# Side-chain replacements in a minibinder against a Complex 1 LYR protein

The target is a Complex 1 LYR protein domain-containing protein from Endopterygota.

Target sequence: MSTRRQAIVLYRNLLRESEKLPSYNFRMYAARKIRDTFRANKTIRDFEEIDRQMATGKQNLELIRRQVIIGHLYTTEKLVIENKKTLKPSDD

Starting binder: MSERNRRLNAEIEILLAQFDELEAIVSAFLDENPDASDEAVDRMMDFIMQGMDEYFDKIMEIRELQ

Predicted structure:
């Protein structure tokens, strides 16, 4: 139960932060990766893999937050939205 | 242009509030239904994520007008 709550909170936060990115192409790329990764991970049931995906998703959230700040200060050669990591959504 | 952007920004703020409310709906559902089946929770999660996608897409469309 708490894992699903954490997953939806992270999904919301990832999408909301990606919307703030200053470039249309980066916003669409980040949002697509977020959506695809969460859907690809819906079937993961290994608790260790779920914990790893949750930690990676939180790291990616912090990276996006920094890129939002940097993008508004510079047009940024430092835009690294890594292939977005995901949180494991709850399995169907 | 300035008035148009104010109107577009106001519409975005409404959509962001609705987007944020979807997360609160999940939290309320889980709090009020602690013994809900995994399948019921999964269906609710899928529905809410789809709603978030739709609001996000509308926000992106509006930002392209700016």
């Amino acid at each position: 139960m708490s894992t699903r709550r954490q997953a939806i909170v992270l999904y919301r936060n990832l999408l909301r932060e990606s919307e703030k990115l200053p470039s249309y192409n980066f916003r669409m790329y980040a949002a697509r990766k977020i959506r695809d990764t969460f859907r690809a991970n819906k079937t993961i049931r290994d608790f260790e893999e779920i914990d790893r995906q949750m930690a990676t998703g939180k790291q990616n959230l912090e990276l996006i937050r920094r890129q939002v700040i940097i993008g508004h200060l510079y047009t940024t050669e430092k835009l690294v939205i890594e292939n977005k990591k995901t949180l494991k959504p709850s399995d169907d | 242009m300035s008035e148009r952007n104010r109107r577009l920004n106001a519409e975005i703020e409404i959509l962001l509030a609705q987007f944020d409310e979807l997360e609160a709906i999940v939290s309320a559902f889980l709090d009020e239904n602690p013994d809900a089946s995994d399948e019921a929770v999964d269906r609710m999660m899928d529905f809410i994520m789809q709603g978030m996608d739709e609001y996000f897409d509308k926000i992106m469309e509006i930002r392209e007008l700016q």

All structures and binding outcomes here are computed predictions, and none comes from an experiment.

## Design 1: Q50D and E64N

Together, Q50D and E64N are predicted to strengthen binding. On the binder's second helix, Q50 has no stable partner, whereas D50 forms a salt bridge with target R39. N64 keeps E64's packing against target Y24 and adds a hydrogen bond to target R27. Either gain could explain the result, and both replacements enter the running best.

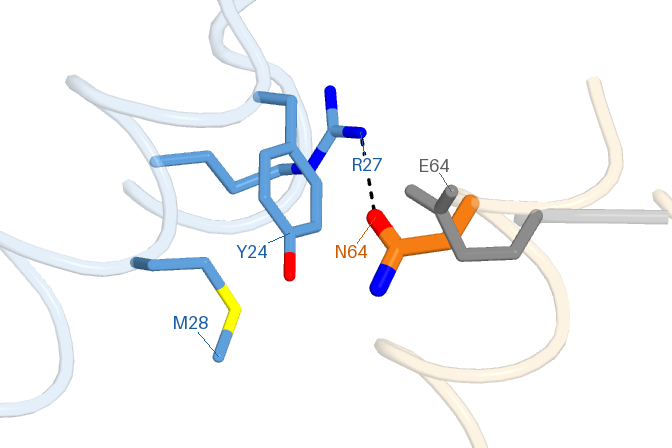
E64N beside target Y24, R27 and M28, with the old side chain gray, the new one orange and target residues blue. Dashes in these pictures mark polar contacts in a single prediction; a bond that most other predictions lack is treated as absent in the text.

## Design 2: D53W and F56I

The pair D53W and F56I is predicted to be very harmful. In the running best, D53 hydrogen-bonds to target Y11 and pairs with target R35 and R39, while F56 covers target L15, E19, A31 and R35. The variant cannot be placed reliably, perhaps because it gives up both charge pairing and aromatic bulk.

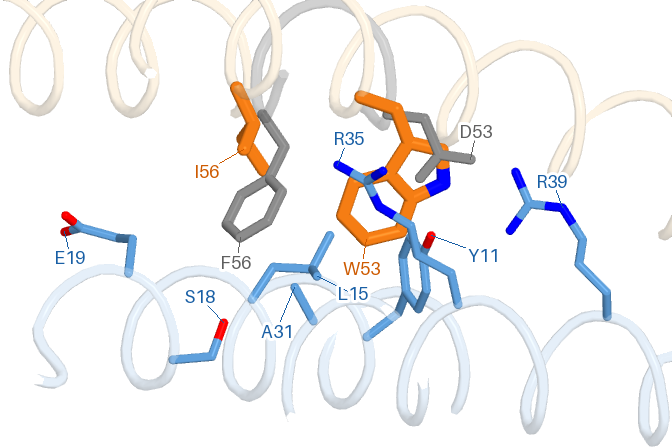
D53W and F56I overlaid on the earlier pose, near target Y11, L15, R35 and R39.

## Design 3: M49R, I59T and M60H

Combining M49R, I59T and M60H is expected to reduce affinity sharply. Along helix 2, M49 lies against target Y11, F38 and R39, I59 against target E19, and M60 against target E19, R27 and M28. All become more polar, and no dependable binding arrangement emerges. Lost packing is plausible, but the individual effects cannot be separated.

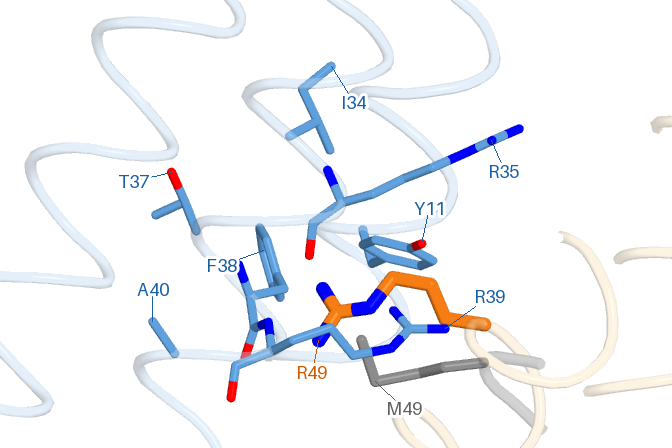
M49R overlaid on the earlier pose, near target Y11, F38 and R39.

## Design 4: D20W

D20W alone is predicted to weaken binding greatly. On helix 1, D20 makes a salt bridge with target R12. The variant's placement is uncertain, but a bulky, uncharged indole probably suits this arginine-rich patch poorly.

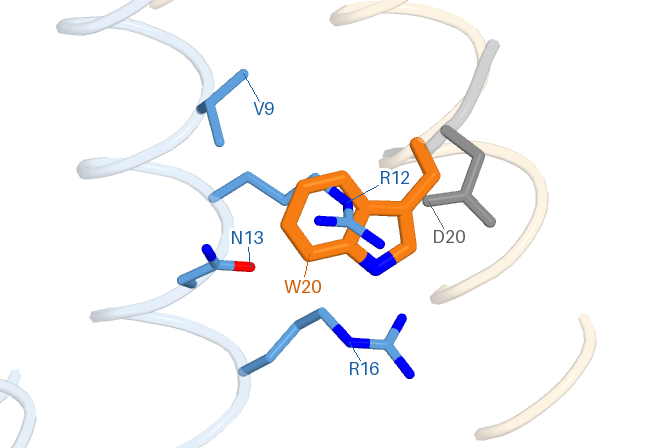
D20W overlaid on the earlier pose, near target R12 and R16.

## Design 5: F19D

The replacement F19D is predicted to be strongly deleterious. The F19 ring on helix 1 rests against target R12, L15 and R16, while the aspartate version yields no trustworthy complex. Nearby arginines do not guarantee that an acid will fit: this position probably faces their hydrocarbon stems and the leucine.

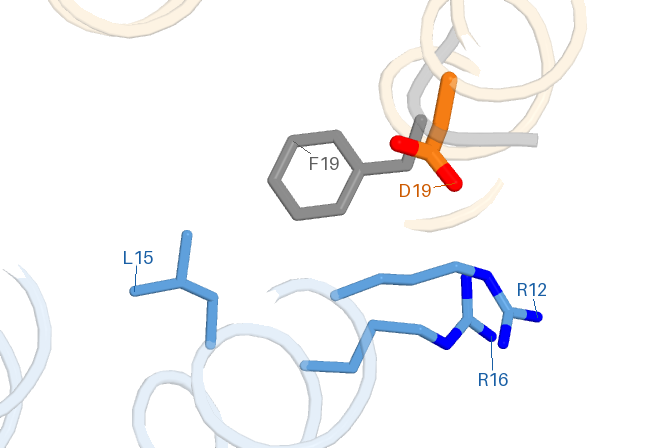
F19D overlaid on the earlier pose, near target R12, L15 and R16.

## Design 6: V26F

V26F is expected to enhance affinity substantially. Valine at this helix 1 position reaches only target I8, whereas phenylalanine also meets target R4 and R5. The larger ring likely fills space that valine leaves open, burying more surface. F26 joins the running best.

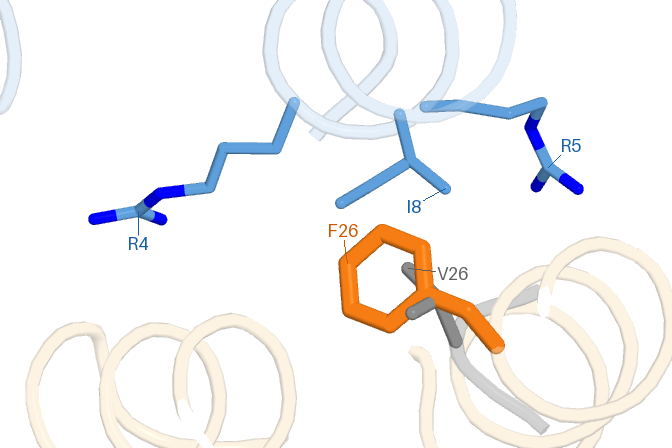
V26F with target R4, R5 and I8.

## Design 7: D50E and D53E

Lengthening two acids with D50E and D53E is predicted to weaken binding. E50 only grazes target R39, where D50 forms a salt bridge. E53 retains the hydrogen bond to target Y11 and the bridge to target R39 but loses the bridge to target R35. Charge is unchanged, so reach and geometry seem to matter.

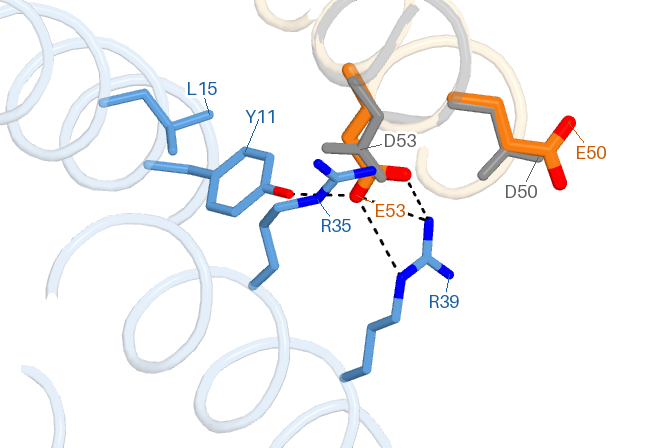
D50E and D53E with target Y11, R35 and R39.

## Design 8: V41D and R63Y

With V41D and R63Y, affinity is expected to fall steeply. The binder sits differently, and position 41 trades packing on target R4 for a salt bridge to target R5 and contact with target I8. At the other end of helix 2, R63's bridge to target E19 gives way to Y63 lying against target M28. The new contacts apparently fail to compensate.

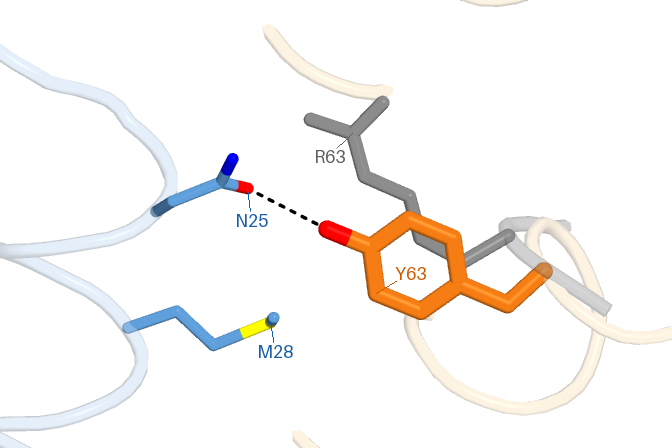
R63Y near target N25 and M28, with the old binder overlaid on the new pose.

## Design 9: F19W, D38Q and D53W

F19W, D38Q and D53W are jointly predicted to be highly deleterious. They enlarge the ring facing target R12, L15 and R16, and remove the acids paired with target R4 (D38) and target R35 and R39 (D53). No reliable complex results. D53W also appears in design 2, which makes it a suspect, but it is never tested alone.

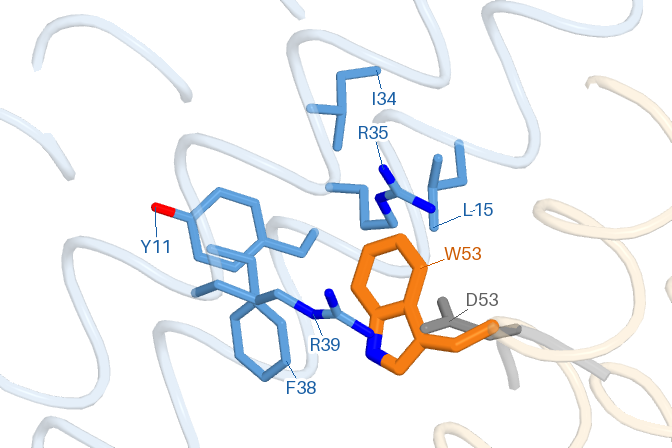
D53W with target Y11, R35 and R39.

## Design 10: M45D

M45D is predicted to be very harmful. The methionine on helix 2 nestles against target R4 and I8. Aspartate instead pairs with target K42, and binder D38 loses its bridge to target R4. The new ion pair seems a poor exchange for nonpolar packing.

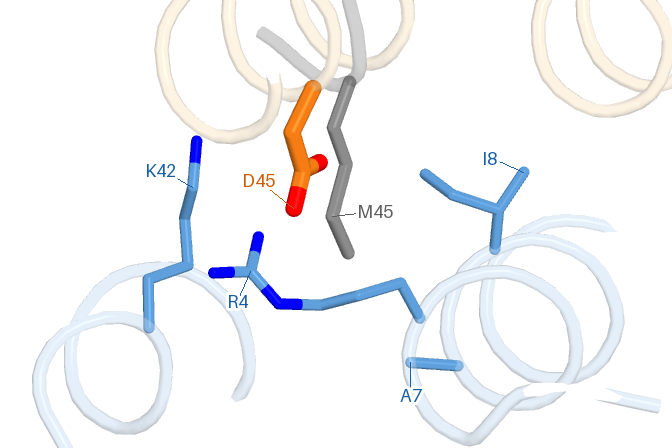
M45D with target R4, I8 and K42.

## Design 11: V41Y, M49V and R63N

A large drop in affinity is expected from V41Y, M49V and R63N. Y41 touches target R4 just as valine does. The shorter V49 keeps target Y11 and F38 but loses target I8 and R39, and N63 merely brushes target E19 and R27, without arginine's salt bridge. These losses are the likelier causes, although neither is isolated.

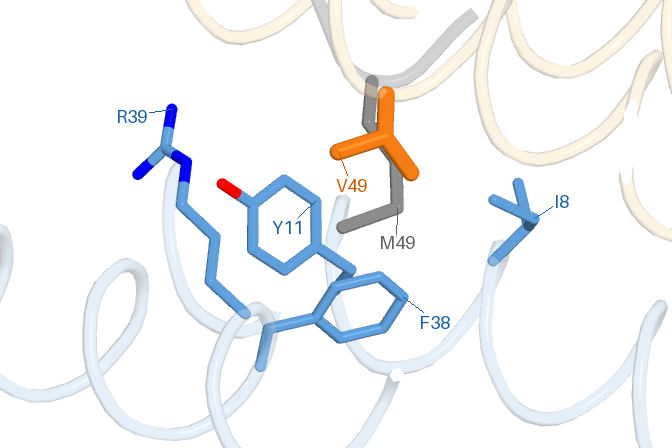
M49V with target I8, Y11, F38 and R39.

## Design 12: L30I

L30I is predicted to be neutral. Isoleucine preserves the helix 1 contact with target R5 and adds target M1, while binder S27 loses its hydrogen bonding to target R5. Gain and loss may cancel, and the running best keeps L30.

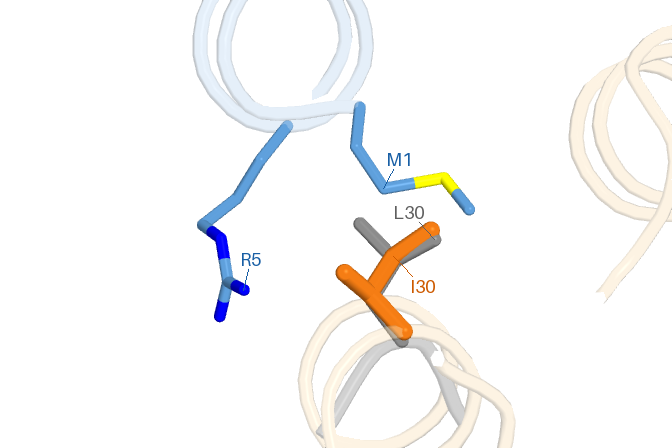
L30I with target M1 and R5.

## Design 13: M49D

On its own, M49D is predicted to weaken binding severely. Methionine spans target I8, Y11, F38 and R39, whereas the variant finds no convincing placement. A short, charged group probably cannot cover this largely nonpolar patch. The designs containing arginine or valine here are also consistent with a need for a long hydrophobic chain.

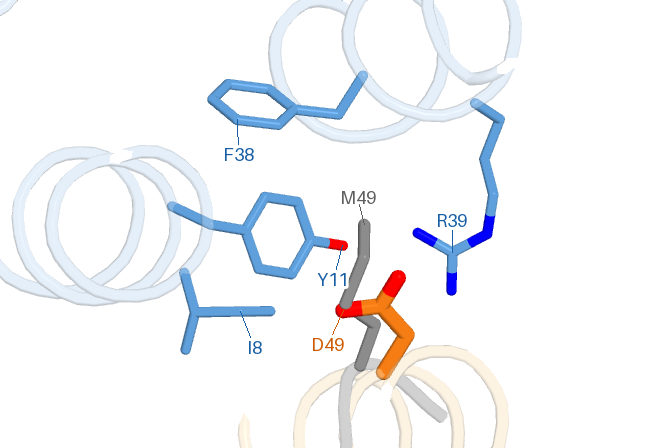
M49D overlaid on the earlier pose, near target I8, Y11, F38 and R39.

## Design 14: N64D

The replacement N64D is predicted to be harmless, with no clear gain. Both residues lean on target Y24 from the end of helix 2, suggesting that charge matters little to this contact. N64 stays.

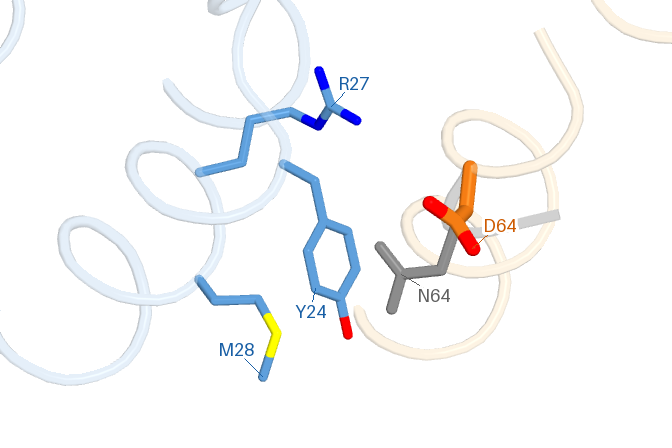
N64D with target Y24, R27 and M28.

## Design 15: P34F and D42E

Pairing P34F with D42E is expected to reduce affinity greatly. P34, in the binder's loop, scarcely reaches target M1. The variant binds in a different arrangement, with a backbone hydrogen bond between F34 and target R5, while E42 keeps the bridge to target R4 and adds contact with target F38. Losing proline's rigidity may matter, but the contacts do not explain the drop.

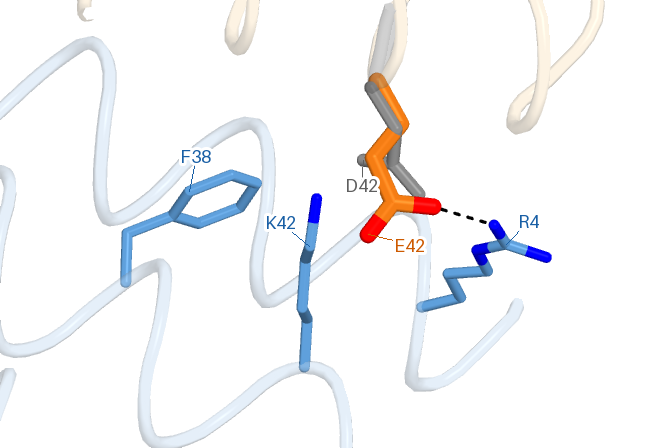
D42E near target R4, F38 and K42, with the old binder overlaid on the new pose.

## Design 16: F19V, S27E and D42E

As a set, F19V, S27E and D42E are predicted to be beneficial. E27 exchanges serine's hydrogen bonding to target R5 for packing and a salt bridge, and E42 pairs with target R45 as well as target R4. V19 retains only target R12, but binder F56 picks up target R16 while leaving target A31. The added ion pairs may outweigh the lost ring, with valine keeping position 19 nonpolar. All three enter the running best.

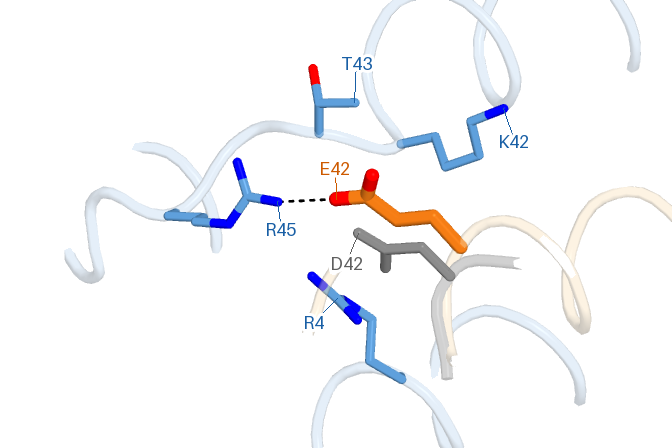
D42E with target R4, K42 and R45.

## Design 17: V41S

V41S is predicted to be neutral. Serine contacts target R4 as valine does, so a small side chain seems sufficient, even a polar one. The running best retains V41.

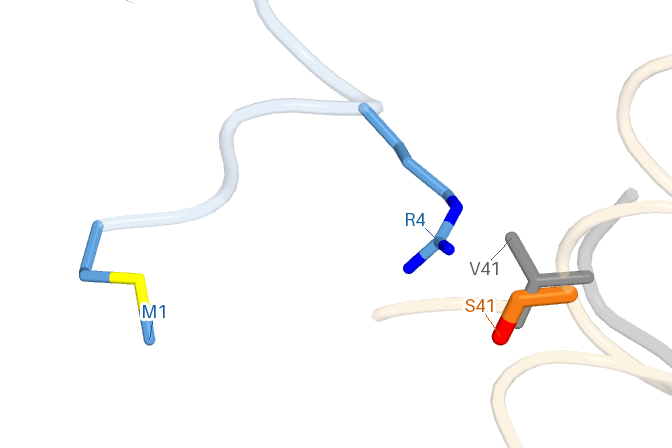
V41S with target M1 and R4.

## The final binder

Design 16 is the best overall. It carries F19V, V26F, S27E, D42E, Q50D and E64N, and is predicted to bind far more strongly than the start, with a confidently modelled interface.

Final binder: MSERNRRLNAEIEILLAQVDELEAIFEAFLDENPDASDEAVERMMDFIMDGMDEYFDKIMEIRNLQ

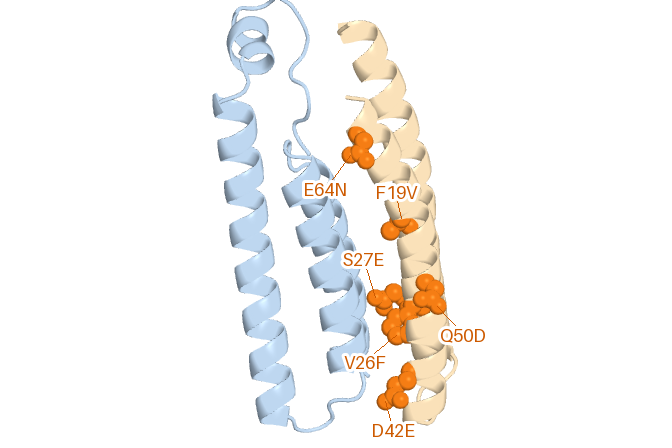
The final complex, with the target pale blue, the binder pale orange and side chains that differ from the start as orange spheres.

## What this target wants from a binder

The predictions favor nonpolar packing bordered by acids. Phenylalanine at binder position 26, against target R4 and I8, gives the clearest single gain. Methionine suits positions 45 and 49, around target I8 and Y11, while support for binder F56, I59 and M60 comes only from combined replacements. Position 19 appears to need a nonpolar residue, though not necessarily a ring.

The favored acids face the target's basic residues: binder D20 meets target R12 and R16, E27 meets target R5, and D38 and E42 meet target R4 and R45. Aspartate is preferred over glutamate for the binder pair 50 and 53, near target R35 and R39. Binder R63 supplies the opposite charge for target E19.

Binder positions 30, 41 and 64 tolerate modest replacements. The predictions argue against aspartate at packing positions 19, 45 and 49, even where it gains a salt bridge, and against tryptophan in place of the acid at 20 and probably 53.